The target is an MmcQ/YjbR family DNA-binding protein from Acidobacteriota, with the sequence: MNFDTVRNIGLRLPGVEESTAYGQPALKIHGKLLACLPAHRSAEPASLVVCVDIHDRAELLAAAPDVYYVTEHYMAYSSVLVRLSRVTPDVLRDLLRMAHKFVTRNAAPRSPARKRRKLAPRK

The starting binder is a nanobody (VHH), with the sequence: QLQLVESGGGLVQAGGSMRLSCAASGTINILWMGWHRQAPGKQRELVAKIFLGREVLDDSVKGRFTISRDNTKNTVYLQMNSLKVEDTAVYYCAARTMGVGFQTYWGQGTQVTVSS

Co-folded model of the target and the binder:
């Protein structure tokens, strides 16, 4: 699976647009990163960076460490690295929908997160 | 809204087998579906789930239970083999949605009783 498949799936989500992040192909919604190819050398080839709640990241890492991973560089971000060879299009679609809901969680005016919660690293 | 319809359960002898099913009705995208159980006097605990295409089983049931999903029907099945008396519990289907707040929905539960 390559970024063309990621793009085709992601662009079907409301408000998602193709863009760049750190010189890499990316998907964004209202200027906020949804997913991108990793720019940092710590990521394995054919990986995707997907934005995710840190608690959901912990569950993904525990449930499928052969698919989802994180490196020291990426640990500080609310994201997970995904091995694209280890996911189906259906799983990728669900993962991108999860990312979409995470990134848009505070889109409504006067949302409960007025002081915008950045996810703390899980202990 | 998401509704979970459980089927299966009942009385079975130790060493026997049983299959539970749970169908999710509704149009909500599901993050995971699975089964928890609550034995008398104990807290509810995870038995098995399917999370983004991955089967996750508690260590106490690995090798004896399997979980599967029919994607076309949003239905999960729990095949329970080599049942032990300690598997006696109320088994609850559960699903977590990808909606705002990532809500968890629970079935009514079904009794599984394993007799010696």
């Amino acid at each position: 699976m390559n970024f063309d498949t990621v793009r085709n799936i992601g662009l079907r989500l409301p408000g998602v647009e193709e863009s760049t992040a750190y010189g890499q192909p990316a998907l964004k919604i209202h200027g906020k990163l949804l997913a991108c190819l990793p720019a940092h050398r710590s990521a394995e080839p054919a990986s995707l960076v997907v934005c995710v709640d840190i608690h959901d990241r912990a569950e993904l890492l525990a449930a499928a460490p052969d698919v989802y991973y994180v490196t020291e560089h990426y640990m500080a971000y609310s994201s997970v690295l995904v091995r694209l060879s280890r996911v189906t299009p259906d799983v990728l679609r669900d993962l991108l929908r999860m990312a979409h809901k995470f990134v848009t969680r505070n889109a409504a005016p006067r949302s409960p997160a007025r002081k915008r919660r950045k996810l703390a690293p899980r202990k | 809204q998401l509704q979970l319809v459980e089927s299966g359960g009942g009385l079975v002898q130790a060493g026997g087998s049983m299959r539970l099913s749970c169908a999710a009705s509704g149009t909500i995208n599901i993050l995971w579906m699975g089964w928890h159980r609550q034995a008398p006097g104990k807290q509810r605990e995870l038995v098995a789930k399917i999370f983004l295409g991955r089967e996750v089983l508690d260590d106490s049931v690995k090798g004896r239970f399997t979980i599967s999903r029919d994607n076309t029907k949003n239905t999960v099945y729990l095949q329970m083999n080599s049942l032990k008396v300690e598997d006696t519990a109320v088994y609850y289907c559960a699903a977590r949605t990808m909606g705002v707040g990532f809500q968890t929905y629970w079935g009514q539960g079904t009794q599984v009783t394993v007799s010696s």

The site is mostly helical. One stretch of the target, from His55 to Tyr68, mixes acidic Asp56, Glu59 and Asp66 with nonpolar Leu60, Ala63 and Ala64. A second includes Val91, Asp94, Leu95 and Met98, along with basic Arg97, Lys101 and Arg105. Numbering is sequential along each chain and follows no antibody scheme. All structures and binding effects described here are computed rather than measured. Each step modifies the best binder so far, called the parent.

Step 1 makes the CDR2 replacement K49P, and predicted affinity is lower. Binder Lys49 only grazes target Glu59, and the variant has no reliable pose. Proline removes both a positive charge and a backbone NH, so it may disturb the start of CDR2.

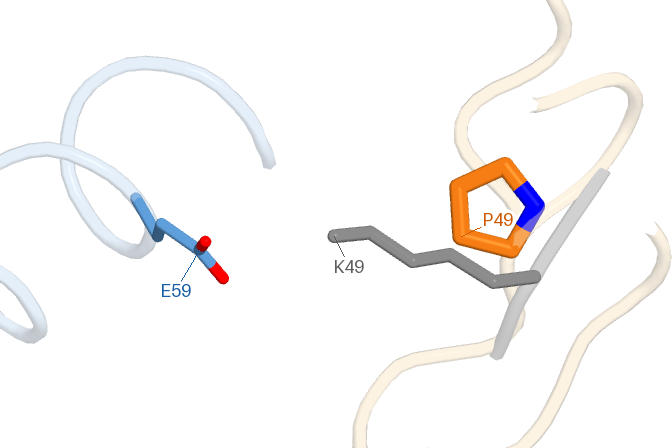
K49P is overlaid on the parent's pose near target Glu59, with the old side chain gray, the new one orange and the target blue. These views use one predicted model apiece and draw its polar contacts as dashes; the description keeps to bonds found in a majority of the models.

Step 2 combines N29D in CDR1 with L52A in CDR2 and ranks lower. In the parent, Asn29 brushes target Arg97, while Leu52 rests against target Leu60 and Asp94. Alanine would give up much of that packing, but the variant cannot be placed confidently, and this step alone does not separate the replacements.

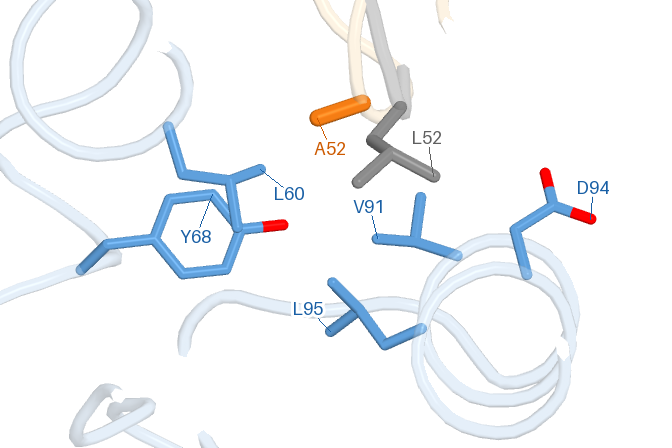
L52A is shown with target Leu60, Tyr68, Val91, Asp94 and Leu95.

Step 3 makes N29D alone, and computed binding goes up. The marginal asparagine contact becomes packing and a salt bridge between Asp29 and target Arg97, and binder Met98 gains contact with target Lys101. A carboxylate appears to suit this basic patch, which points to L52A as the liability in step 2. The N29D variant becomes the parent.

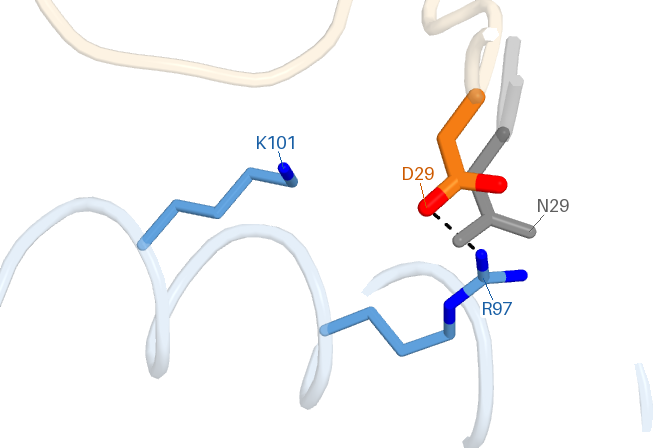
N29D is shown with target Arg97 and Lys101.

Step 4 introduces L52R, and predicted affinity is far lower. Leu52 lies against target Asp94 in this parent, and the arginine variant yields no dependable pose. Although arginine could in principle pair with that aspartate, the results with alanine and arginine together suggest a need for medium-sized nonpolar bulk.

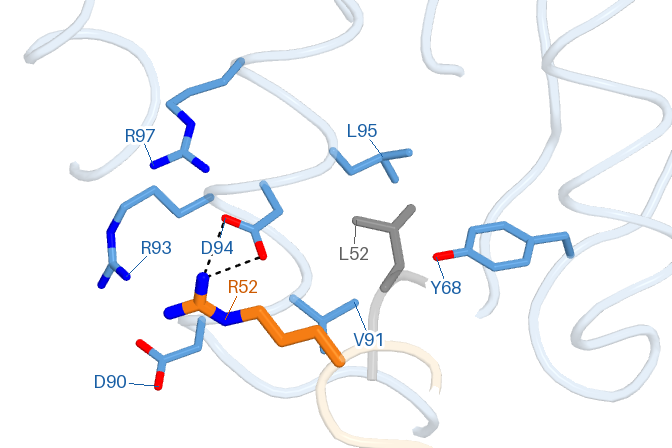
L52R is shown with target residues including Tyr68, Val91, Asp94 and Leu95.

Step 5, pairing D29L with R54K in CDR2, ranks far lower. Leucine cannot keep the salt bridge from Asp29 to target Arg97. Lysine retains the charge of Arg54, which contacts target Ala64 and bridges to Asp66, but changes its reach. With no trustworthy pose, the share of each replacement is unresolved.

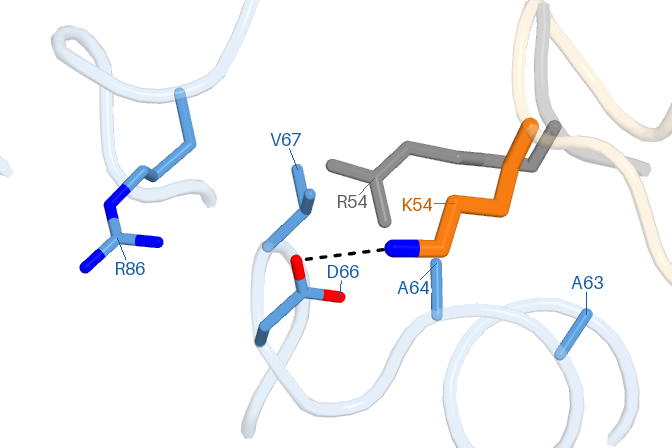
R54K is shown with target Ala63, Ala64, Asp66, Val67 and Arg86.

In step 6, M98E and G99Q alter CDR3, and computed binding goes down. Binder Met98 lies across target Arg97, Met98 and Lys101. Glu98 keeps the two basic neighbors but loses the methionine contact and brings a negative charge near target Asp94, both plausible costs. Gly99 grazes target Asp56 and Lys101, whereas Gln99 grazes only Lys101.

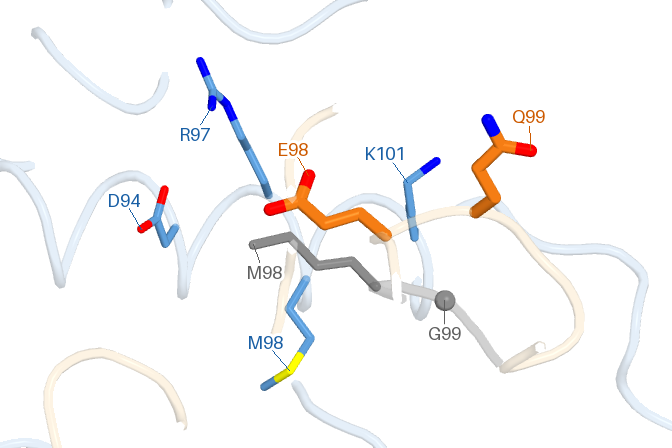
M98E and G99Q are shown with target Asp94, Arg97, Met98 and Lys101.

Step 7 makes R54M and M98A, giving much lower predicted affinity. The variant's placement is uncertain, but Met54 has no charge to offer target Asp66, and Ala98 is probably too short to span target Arg97, Met98 and Lys101. Either loss could contribute.

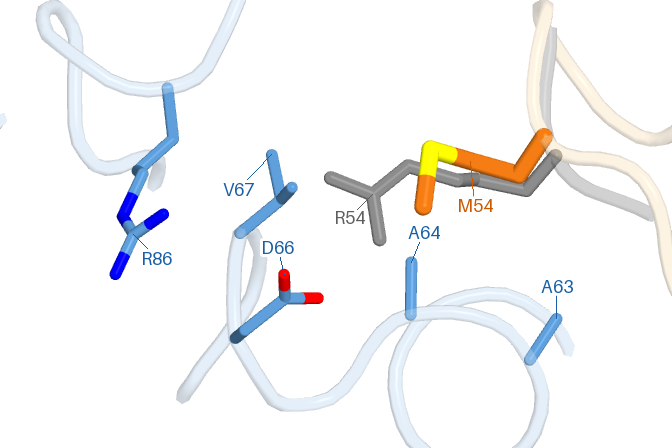
R54M is shown with target Ala63, Ala64, Asp66, Val67 and Arg86.

With V56F in CDR2, step 8 ranks lower. Binder Val56 sits against target Ala63, whereas Phe56 holds no consistent contact with the target. The ring seems a poor fit where a compact, branched side chain can pack.

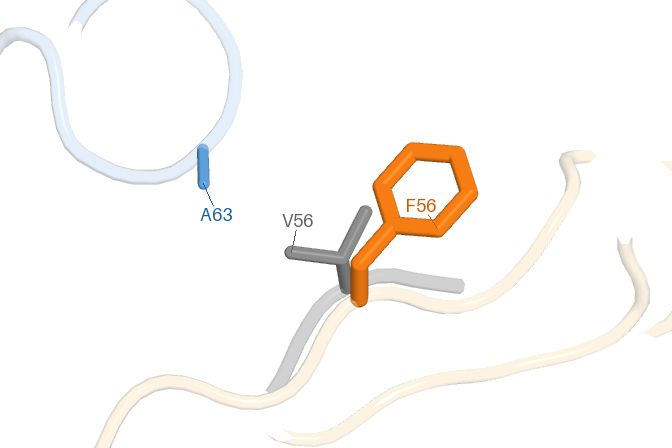
V56F is shown with target Ala63.

Step 9 combines F51L in CDR2 with M98Y in CDR3, and predicted affinity is far higher. Leu51 keeps the contacts of Phe51 with target Glu59, Leu60 and Ala63. Tyr98 lies against target Met98 and Lys101 but no longer Arg97. Elsewhere, binder Leu31 gains packing with target Glu59, and the Gly99 backbone forms a hydrogen bond to target Asp56. The smaller residue at 51 and the ring at 98 may let the loops settle more closely, although neither can be credited alone. Both join N29D in the new parent.

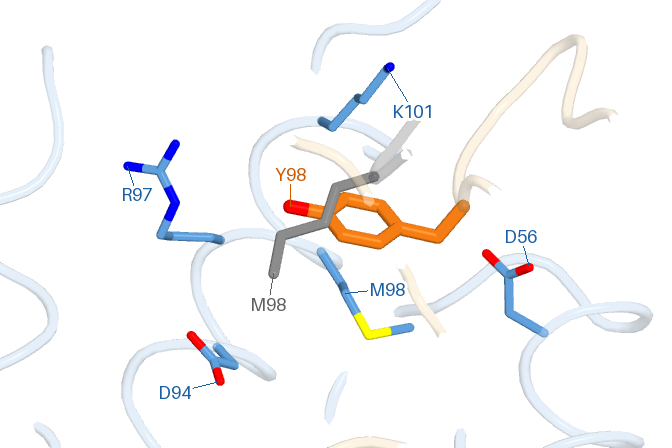
M98Y is shown with target Asp56, Asp94, Arg97, Met98 and Lys101.

Step 10 makes R54K and V56Y, and computed binding goes down. Lys54 preserves the contact with target Ala64 and the bridge to Asp66, but Tyr56 loses target Ala63. Binder Leu51 also loses target Leu60, and binder Arg96 loses its bridge to Asp56 and its packing with Glu59, though Tyr98 gains target Arg97. The resemblance to V56F suggests that the ring is at least partly responsible.

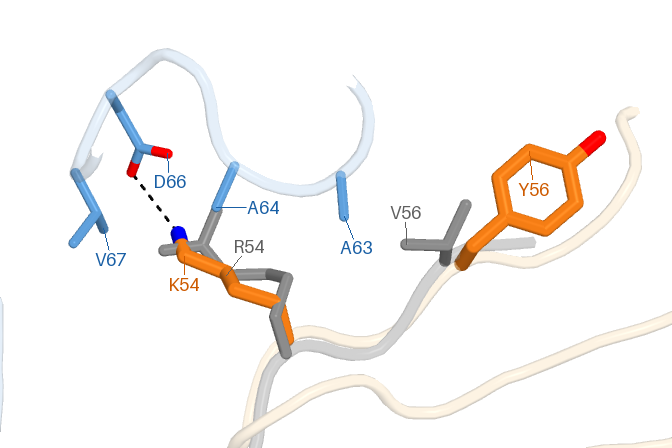
R54K and V56Y are shown with target Ala63, Ala64, Asp66 and Val67.

The CDR3 replacements R96K and V100W in step 11 rank lower. Binder Arg96 forms salt bridges with both target Asp56 and Glu59, while Lys96 retains only Glu59. Trp100 contacts target Arg105 as valine does, and Tyr98 gains target Arg97. The broad guanidinium group may span the acidic pair better than lysine's amine, but a cost from tryptophan is not excluded.

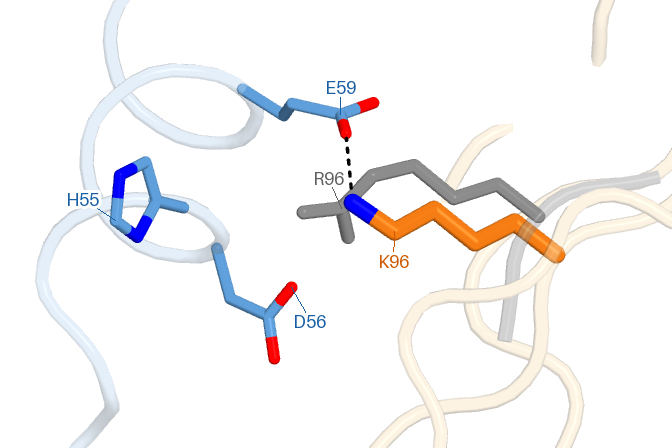
R96K is shown with target His55, Asp56 and Glu59.

Step 12 introduces V56I and R96Y, leaving predicted affinity about unchanged. Ile56 maintains the contact with target Ala63. Tyr96 gives up the arginine's salt bridges but hydrogen-bonds to target Asp56 and still lies against Glu59, while binder Leu52 gains target Val91. These contacts may offset the lost charge pairing. The parent is retained.

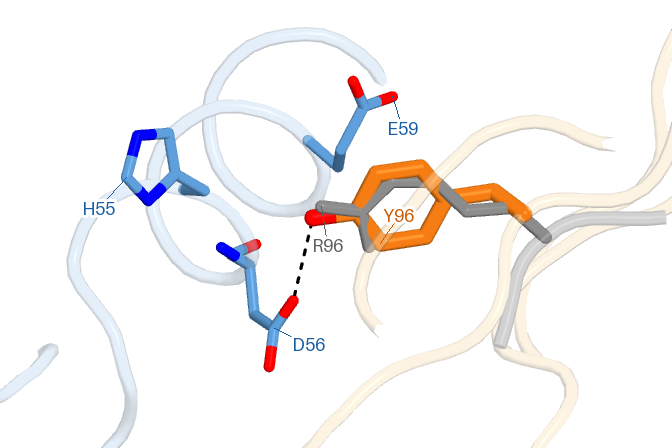
R96Y is shown with target His55, Asp56 and Glu59.

In step 13, K49N accompanies T97N in CDR3, and computed binding goes down sharply. In this parent Lys49 forms a salt bridge with target Glu59, whereas Thr97 only skims target Asp56. Neither asparagine keeps a stable target contact. The lost bridge is the likelier cause, though it is not isolated.

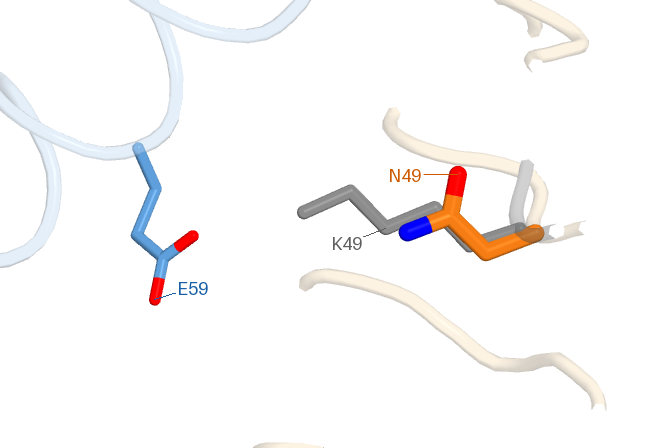
K49N is shown with target Glu59.

Step 14 pairs R54L with F102G in CDR3 and ranks about level with the parent. Leu54 exchanges target Ala64 and Asp66 for nonpolar Val67 and Val91, and Gly102 loses the phenylalanine's contact with target His55. Binder Leu52 gains target Met98, while target Asp94 gains a hydrogen bond from the binder's Gly53 backbone and a salt bridge from its Arg69. Meanwhile, the Lys49 bridge and Leu51 packing at target Glu59 disappear, as does the Val56 contact with Ala63. The pattern suggests a shifted pose with balanced gains and losses, and the parent is kept.

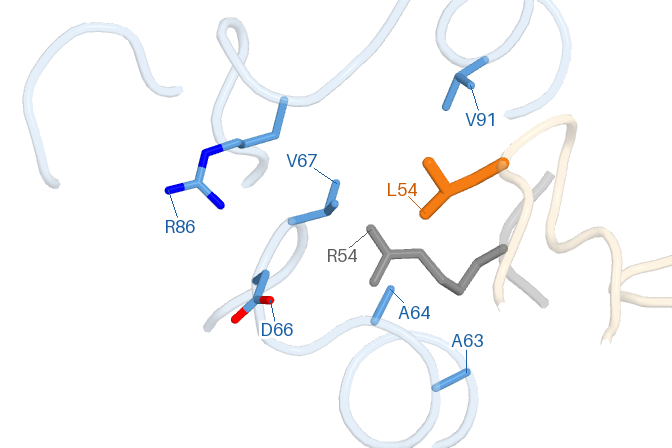
R54L is shown with target residues including Ala64, Asp66, Val67 and Val91.

Step 15 makes Y98G and G99E, and predicted affinity is much lower. The tyrosine's packing against target Met98 and Lys101 gives way to glancing contacts with Asp56 and Met98. Glu99 forms a salt bridge with target Lys101, but the backbone hydrogen bond to Asp56 is gone, and binder Leu31 loses target Glu59. The new charge pair apparently cannot replace the close fit of the loop.

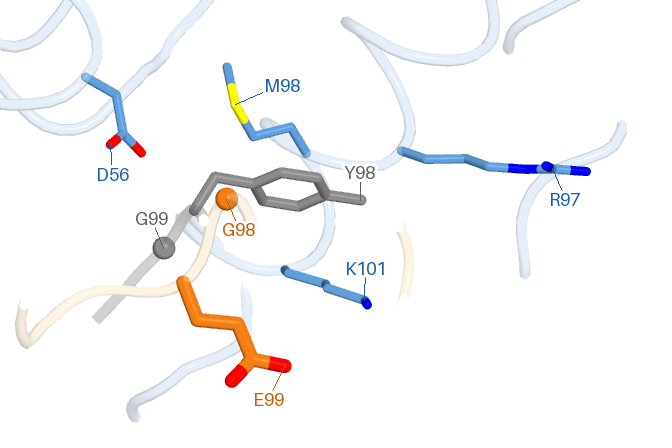
Y98G and G99E are shown with target Asp56, Arg97, Met98 and Lys101.

Step 16 makes R54L alone and ranks far lower. The salt bridge to target Asp66 is lost, Leu54 only brushes target Ala64, Val67 and Val91, and binder Arg96 loses its bridge to target Asp56. The tolerance of leucine in step 14 therefore depends on F102G, although the contacts do not explain how that replacement permits the rearrangement.

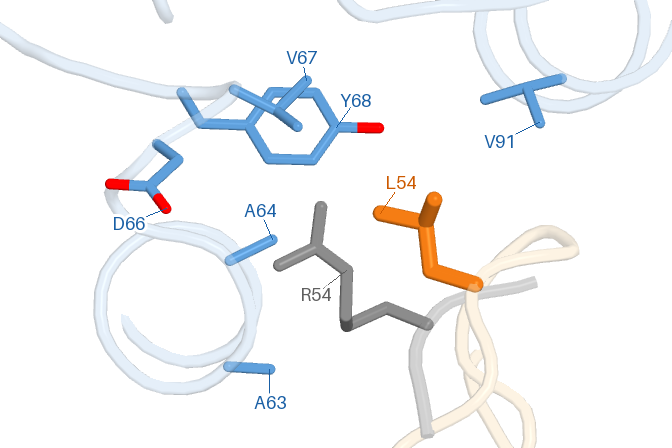
R54L is shown with target residues including Ala64, Asp66, Val67, Tyr68 and Val91.

The best design is the one from step 9, which carries N29D, F51L and M98Y and ranks far higher than the starting binder. Its sequence is: QLQLVESGGGLVQAGGSMRLSCAASGTIDILWMGWHRQAPGKQRELVAKILLGREVLDDSVKGRFTISRDNTKNTVYLQMNSLKVEDTAVYYCAARTYGVGFQTYWGQGTQVTVSS

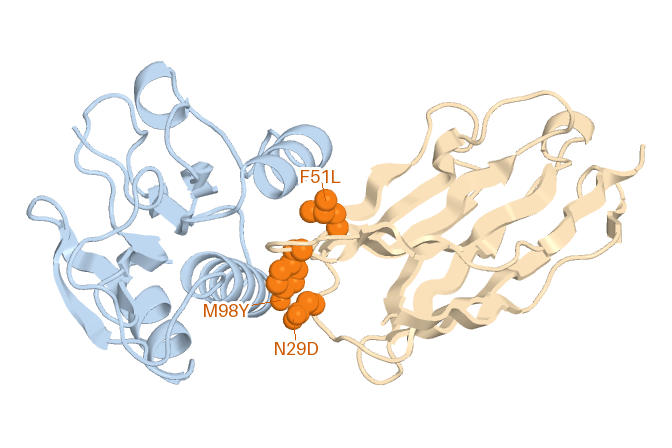
The final complex is shown with the target pale blue, the binder pale orange and the side chains changed by N29D, F51L and M98Y as orange spheres.

For this target, the predictions favor a binder that matches both the acidic and the basic parts of the site. In the confidently modelled final interface, binder Lys49 pairs with target Glu59, Arg96 with Asp56 and Glu59, and Arg54 with Asp66. Binder Trp32 and the Gly99 backbone add hydrogen bonds to target Glu59 and Asp56, respectively. The basic patch favors aspartate at binder position 29, which pairs with target Arg97 when introduced and with Lys101 in the final model.

Between these charges, the predictions favor closely fitted packing: leucines at binder positions 31, 51 and 52, a compact branched residue at 56, and tyrosine at 98, tested only together with Leu51. Binder Val100 and Phe102 add contacts with target Arg105 and His55. Tyr96 with Ile56, and Leu54 with Gly102, are tolerated without gain. Computed binding argues against proline at 49, alanine or arginine at 52, aromatic rings at 56, and leucine alone at 54. On the evidence of paired replacements, it also disfavors tiny or acidic residues at 98 and the loss of charge at 29 or 49.